The site on the copper chaperone CopZ from Bacteroidota posed a mixed chemical problem: a binder had to cover hydrophobic side chains on β-strands and loops while accommodating the acidic, basic and polar groups among them. The binder was a nanobody, numbered here sequentially along its chain rather than by an antibody scheme. All structures and binding effects described below were computed predictions, not measurements.

Target sequence: MVEVFITDIQNKTQSERILSTIQNENVELKINLDLNETNFSFPCGHTILRVEGDKINSDKILVSVRKQGFKCEILEDKICKPTEKL

Starting nanobody: QVQLQESGGGLVQPGGSLRLSCAASGSVSKYNSMGWYRQVPGKERELVATILSRHLINFADSARGRFTISRGNAKNTVYLQMNNLKPEDTAVYYCWSKDYALYRPGTWGQGTQVTVSS

A model of the two together, with the target as the first chain:
């Protein structure tokens, strides 16, 4: 079972801290991060959190990431218009 | 594993436009990201734009405002519309695909040459 989340984690230091926290709370899960390569704000720019395991409590993961001060949502189709002015 | 086929490159004058297309063979998951990197000889590949699903888009700053990325309804084709092209946009443009449901590197296309010259 795989669940994919989008986050506003911005750099390697934040990602290492968050990954360590989530991994400690979920010892049976395989967890990876792919850092945002852009300067766009969330959700246009996003860091991917990938979680794999037999049983995944998505709400627990959402709460844990949000408690660290980051935005986190389950991946879904979202409309994103970078740099819209009028 | 998907295979990627690029098309749409070529020679264009400054200020011109090109539309690149990339088709992935087989099916792609809802966690698949597709997009474009480019490479100038002697430099590393750099991100131009990626699209996850149909709407969640990452752009490099160099592409913002001039380039548009979109994805077909079946999600296996990605398009890069390049407007107001400049000589500095001259590069080989590589289609890229990564399925975030899998923990592995992304897949690269063969590349298509874009040349912006008088």
């Amino acid at each position: 079972m795989v669940e994919v989340f989008i986050t506003d984690i911005q750099n390697k230091t934040q990602s290492e801290r968050i990954l360590s926290t989530i991994q400690n709370e979920n010892v049976e899960l395989k967890i990876n991060l792919d850092l945002n390569e852009t300067n766009f704000s969330f959700p246009c720019g996003h860091t991917i959190l990938r979680v794999e395991g037999d049983k995944i409590n998505s709400d627990k993961i959402l709460v844990s990431v949000r408690k660290q001060g980051f935005k986190c949502e389950i991946l879904e189709d979202k409309i994103c218009k970078p740099t819209e002015k009028l | 594993q998907v295979q990627l086929q690029e098309s749409g490159g070529g020679l264009v004058q400054p200020g011109g436009s090109l539309r690149l297309s990339c088709a992935a063979s087989g099916s792609v998951s809802k966690y698949n990201s597709m997009g474009w990197y480019r490479q100038v000889p002697g430099k590393e590949r750099e991100l131009v734009a990626t699209i996850l699903s149909r709407h969640l888009i990452n752009f490099a700053d160099s592409a913002r405002g001039r380039f548009t990325i979109s994805r077909g309804n079946a999600k296996n084709t990605v398009y890069l519309q390049m407007n107001n092209l400049k000589p500095e946009d001259t590069a080989v443009y590589y289609c890229w695909s990564k399925d975030y449901a899998l923990y592995r590197p992304g897949t690269w296309g063969q590349g298509t040459q874009v040349t912006v010259s008088s």

Each trial mutated the current lead, initially the starting nanobody, and was compared with it.

Trial 1 introduced Y31I in CDR1, where tyrosine had packed against target Val4 and Leu75. The variant scored below the starting design, and its position on the target was uncertain. Isoleucine, though hydrophobic, may have lacked the reach and flat face needed to cover this patch.

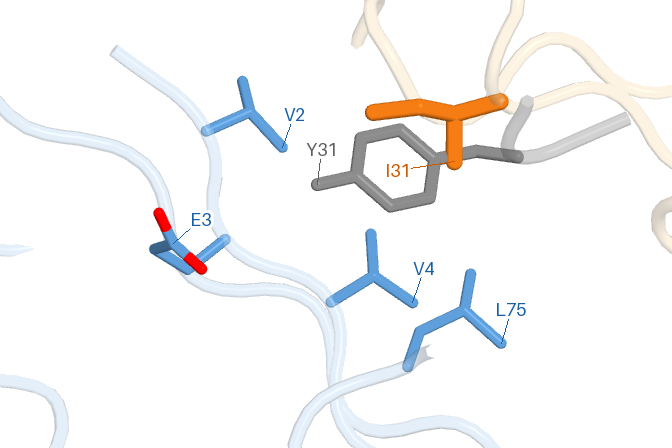
Y31I near target Val2, Val4 and Leu75, with the old side chain in gray, the new one in orange and target residues in blue. Here and below, any dashes link polar atoms that lie close in one sampled model; the text goes by what most predictions agree on, which may be fewer bonds.

Trial 2 combined Y100F+Y103W in CDR3. Tyr100 had rested on target Asp34 and Ile48, with a backbone hydrogen bond to Arg50, while Tyr103 lay against target Lys30 and Asn32. The pair scored below the lead and gave no reliable binding mode. Both positions stayed aromatic but lost a hydroxyl, and this trial alone could not separate their effects.

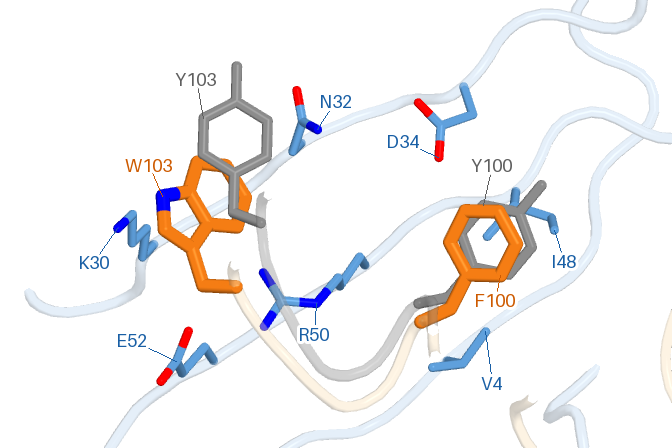
Y100F+Y103W beside target Lys30, Asn32, Asp34, Ile48 and Arg50.

In trial 3, Y100E+L102W replaced the same Tyr100 together with a CDR3 leucine that only grazed target Arg50. The result fell below the lead, with no dependable placement. Glutamate would have removed the ring from target Ile48 and brought negative charge near Asp34, although the bulky tryptophan could also have contributed.

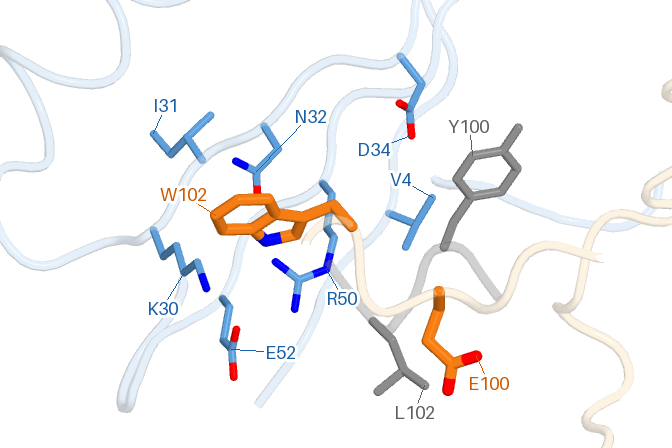
Y100E+L102W laid onto the earlier design's pose, near target Asn32, Asp34 and Arg50.

Trial 4 made K30W at a CDR1 lysine in marginal contact with target Leu75. It scored below the lead, and the complex could not be modelled with confidence. The slight original contact did not explain this result.

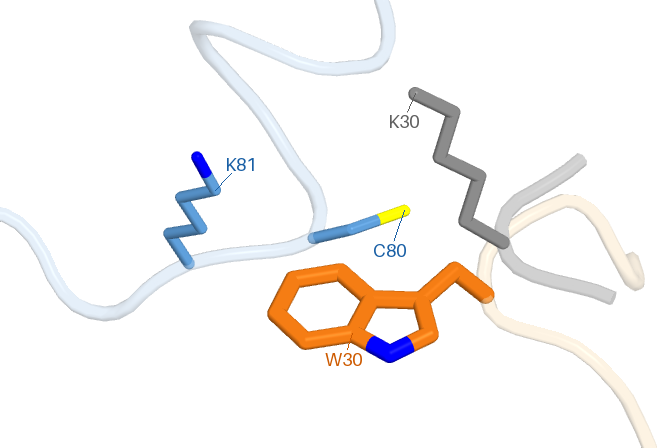
K30W with target Cys80 and Lys81.

Trial 5 tested H55Y in CDR2, where histidine had lain along target Asp77, Lys78 and Ile79. The variant scored level with the lead and was not adopted. Tyrosine kept the contacts with Asp77 and Ile79 but not Lys78, suggesting that either ring could serve here.

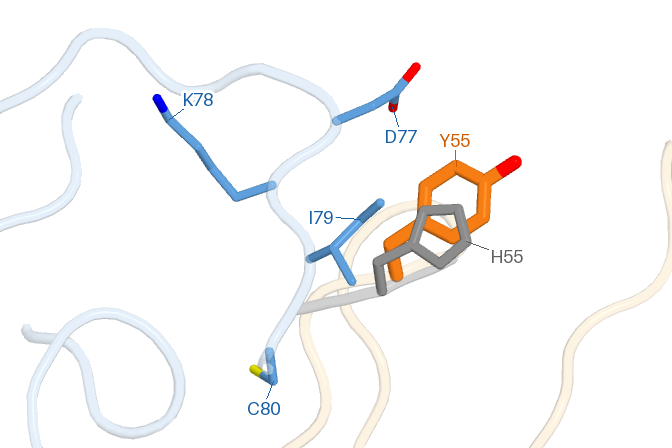
H55Y alongside target Asp77, Lys78, Ile79 and Cys80.

Trial 6 applied Y103W alone, replacing the tyrosine that touched target Lys30 and Asn32. This design scored above the starting nanobody and became the current lead. Tryptophan packed against target Asn32, Asp34 and Arg50, its broader ring probably spanning these strand residues more effectively. Elsewhere, binder Tyr31 gained packing and a backbone-directed hydrogen bond with target Val2, and binder Leu52 reached target Ile48, while binder His55 drew away from target Asp77 and Lys78. By comparison, the setback in trial 2 now pointed to Y100F.

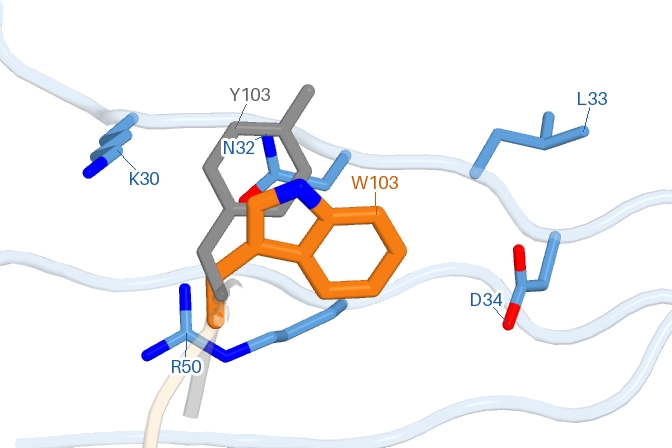
Y103W near target Lys30, Asn32, Asp34 and Arg50.

In trial 7, H55N+W103G altered two rings. His55 had packed on target Ile79 and shared a backbone hydrogen bond with Cys80, and Trp103 had covered target Asn32, Asp34 and Arg50. The variant scored below the lead and lacked a well-defined pose. Removing the tryptophan side chain was a plausible cause, but the asparagine was not tested separately.

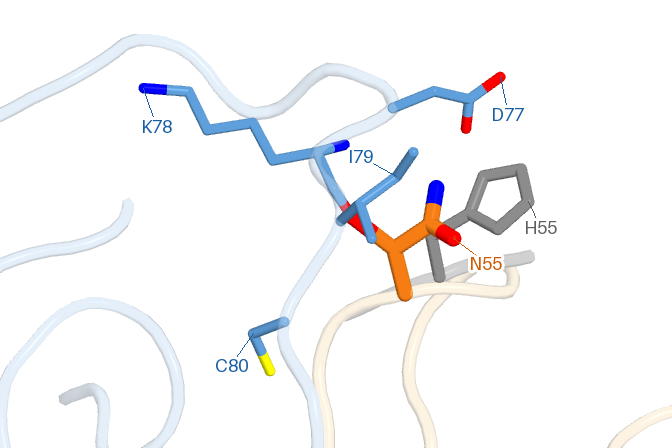
H55N next to target Asp77, Lys78, Ile79 and Cys80.

Trial 8 introduced N58D in CDR2. The asparagine had packed against target Thr38 and His46, hydrogen bonding to both the side chain and backbone of His46. Aspartate scored below it, leaving the binding mode unresolved. Despite its similar shape, aspartate has no side-chain hydrogen-bond donor and adds a charge, either of which could have upset this polar network.

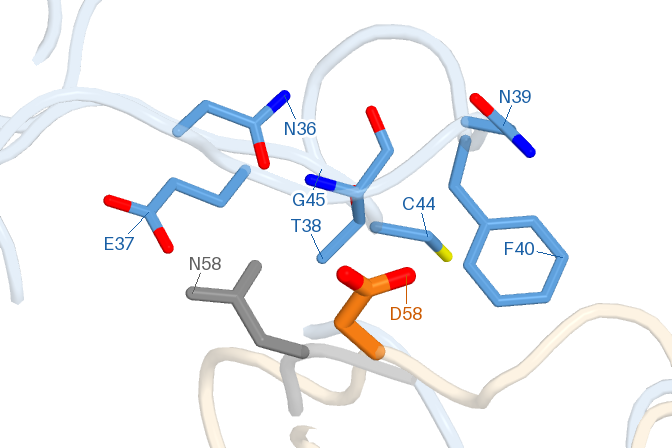
N58D laid onto the earlier design's pose, among target Asn36, Glu37, Thr38, Cys44 and Gly45.

Trial 9 made L52N, at a CDR2 leucine resting on target Ile48 and Leu75. The design scored far below the lead, and no trustworthy pose emerged. A polar amide was probably a poor partner for two aliphatic side chains that offered it no hydrogen bonds.

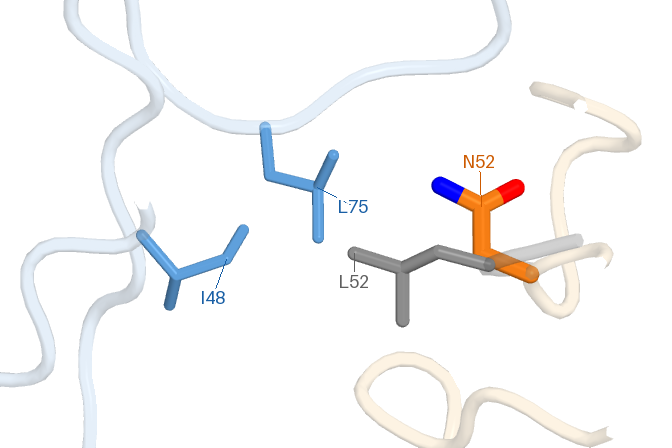
L52N with target Ile48 and Leu75.

Trial 10 examined Y100W. In the current lead, Tyr100 hydrogen bonded to target Asp34, packed on Asp34 and Ile48, and bonded through its backbone to Arg50. Tryptophan scored far below tyrosine and could not be placed reliably. Together with the phenylalanine and glutamate variants, this suggested that the site favored a ring of tyrosine's size with a hydroxyl for Asp34.

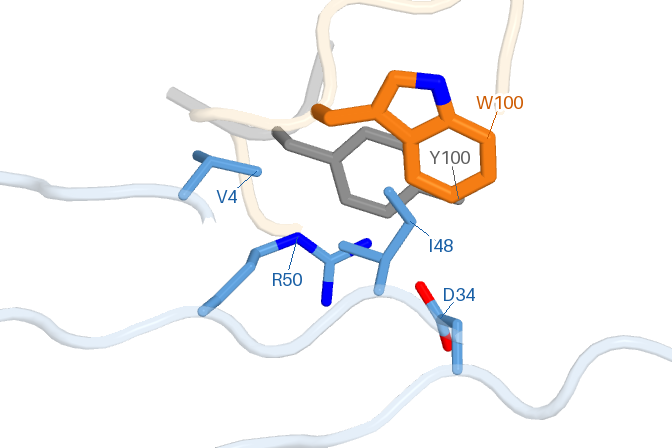
Y100W near target Val4, Asp34, Ile48 and Arg50.

Trial 11 paired N58L+F59R in CDR2, replacing the asparagine that engaged target Thr38 and His46 and the phenylalanine that lay on target Phe40 and Pro82. The combination came in below the lead, without a convincing pose. Leucine could not make the amide's hydrogen bonds, and arginine put charge at a hydrophobic contact, so either might have been responsible.

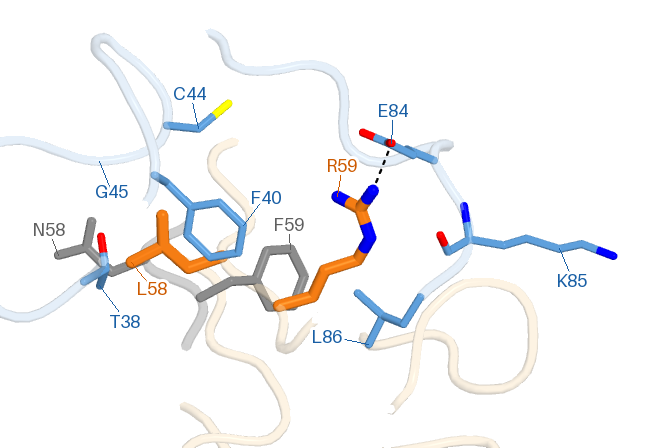
N58L+F59R near target Thr38, Phe40, Cys44 and Gly45.

Trial 12 returned to the leucine on target Ile48 and Leu75 with L52F. The variant scored below the lead, and its orientation on the target remained uncertain. Phenylalanine cost less than asparagine had, consistent with a position that needed hydrophobicity but also suited leucine's size and shape.

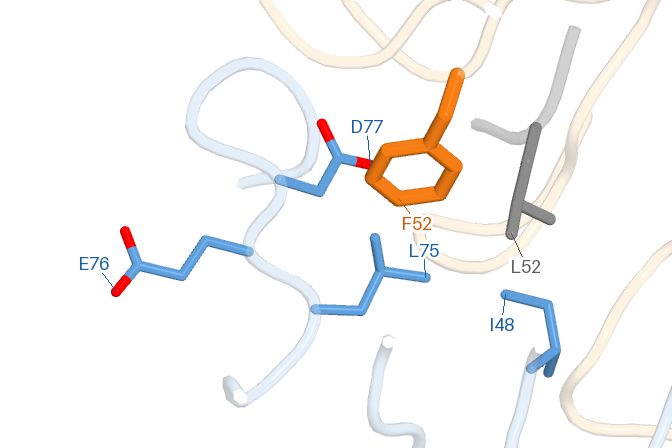
L52F beside target Ile48, Leu75, Glu76 and Asp77.

Trial 13 combined I57P+L102Y. Ile57 in CDR2 had only brushed target Cys44, His46, Cys80 and Pro82, and Leu102 had been at the fringe of target Arg50. The pair scored above the lead, and both mutations were carried forward. Pro57 packed on target Cys80, and the backbone of Tyr102 hydrogen bonded to target Arg50, although binder Asn58 lost a hydrogen bond to target His46. Proline may have stiffened CDR2 and tyrosine may have resettled CDR3, but neither could be credited alone.

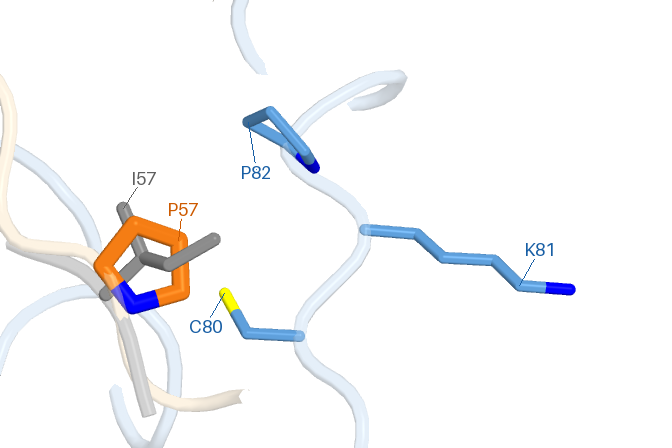
I57P with target Cys80, Lys81 and Pro82.

Trial 14 introduced S33K at the end of CDR1, where serine had made no persistent target contact. Scoring above the lead, this variant took its place. Lysine packed against target His46 and hydrogen bonded to it, apparently bridging a gap that serine was too short to cross. Binder Leu56 gained contact with target Lys78, and binder Asn58 gained a hydrogen bond to target Thr38 and packing on Cys44. Binder Leu52 and Asp61 lost their packing on target Ile48 and Asn39, respectively.

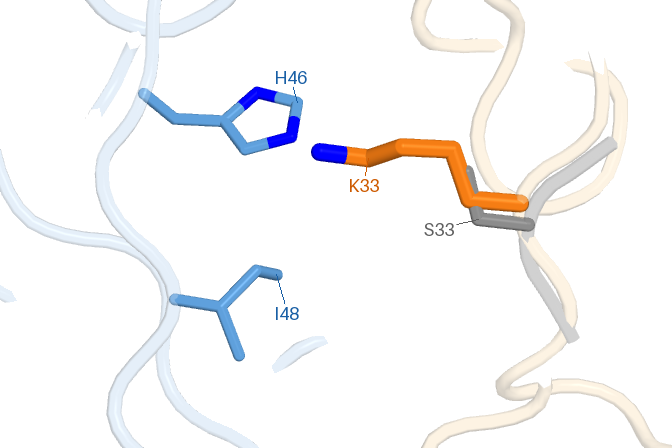
S33K near target His46 and Ile48.

Trial 15 tested L56W in CDR2, where leucine had nestled against target Pro43, Lys78 and Cys80. The design scored below the lead. Tryptophan kept those contacts, added target Ile6, His46 and Leu75, and hydrogen bonded to the backbone of Glu76 and Lys78. However, binder Lys33 lost its hold on target His46, and binder Tyr31 lost its hydrogen bond to target Val2. The larger ring seemed to gain local contacts by displacing more useful ones.

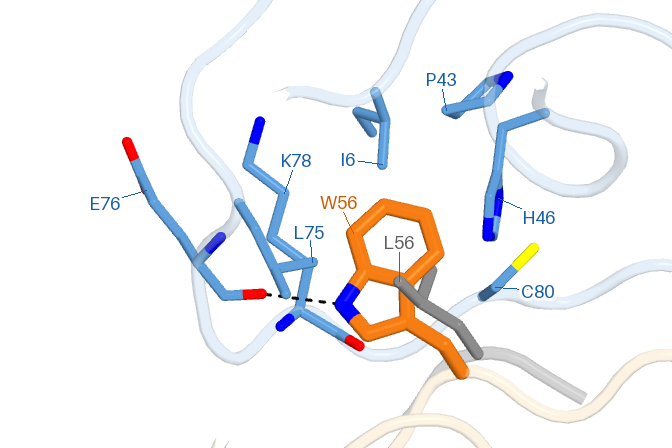
L56W among target Ile6, Pro43, His46, Leu75, Glu76, Lys78 and Cys80.

In trial 16, K30R+L56I replaced the lysine that skimmed target Leu75 and the leucine against target Pro43, Lys78 and Cys80. The outcome was below the lead. Arginine remained peripheral, while isoleucine packed on target His46 instead of leucine's partners. Binder Lys33 stopped packing on His46, and binder Asn58 lost contacts with target Asn36 and Cys44. Isoleucine's different branching may have shifted the loop, though the two mutations were not separated.

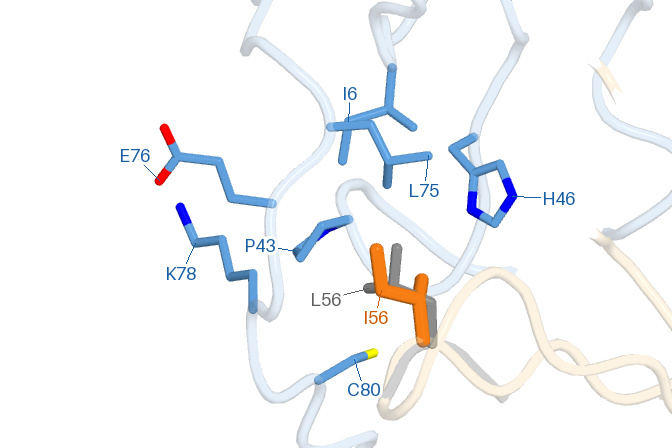
L56I among target Pro43, His46, Lys78 and Cys80.

The best design overall was that of trial 14, carrying S33K+I57P+L102Y+Y103W. It scored far above the starting nanobody, and its interface was predicted with confidence.

Final nanobody: QVQLQESGGGLVQPGGSLRLSCAASGSVSKYNKMGWYRQVPGKERELVATILSRHLPNFADSARGRFTISRGNAKNTVYLQMNNLKPEDTAVYYCWSKDYAYWRPGTWGQGTQVTVSS

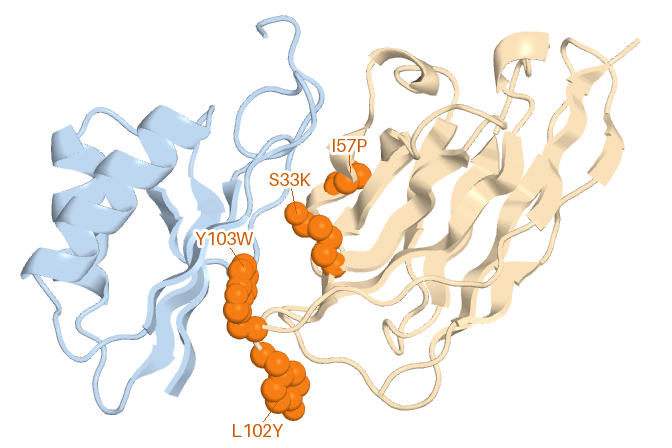
The whole final complex, with the target in pale blue, the binder in pale orange and side chains that differ from the start as orange spheres.

Against this target, the predictions favored aromatic residues over the strands: binder Tyr31 on target Val2, Val4 and Leu75, Tyr100 on target Asp34 and Ile48, and Trp103 on target Asn32, Asp34 and Arg50. They favored leucine at binder position 52, against target His46 and Leu75, and at 56, against target Pro43, Lys78 and Cys80. Position 55 accepted histidine or tyrosine beside target Ile79. Pro57 on target Cys80 and Tyr102 were supported only as a pair.

The favored polar residues were binder Lys33, reaching target His46, and a neutral amide at 58, bonding to target Asn36, Thr38 and the Cys44 backbone. The modelled interface also retained binder Phe59 on target Phe40, a salt bridge from binder Lys98 to target Asp34, and CDR3 backbone bonds to target Arg50, none tested in isolation. The predictions disfavored replacing Tyr100, isoleucine at 31, asparagine at 52, aspartate at 58, and added bulk at 30, 52 or 56, even where a larger side chain touched more of the target.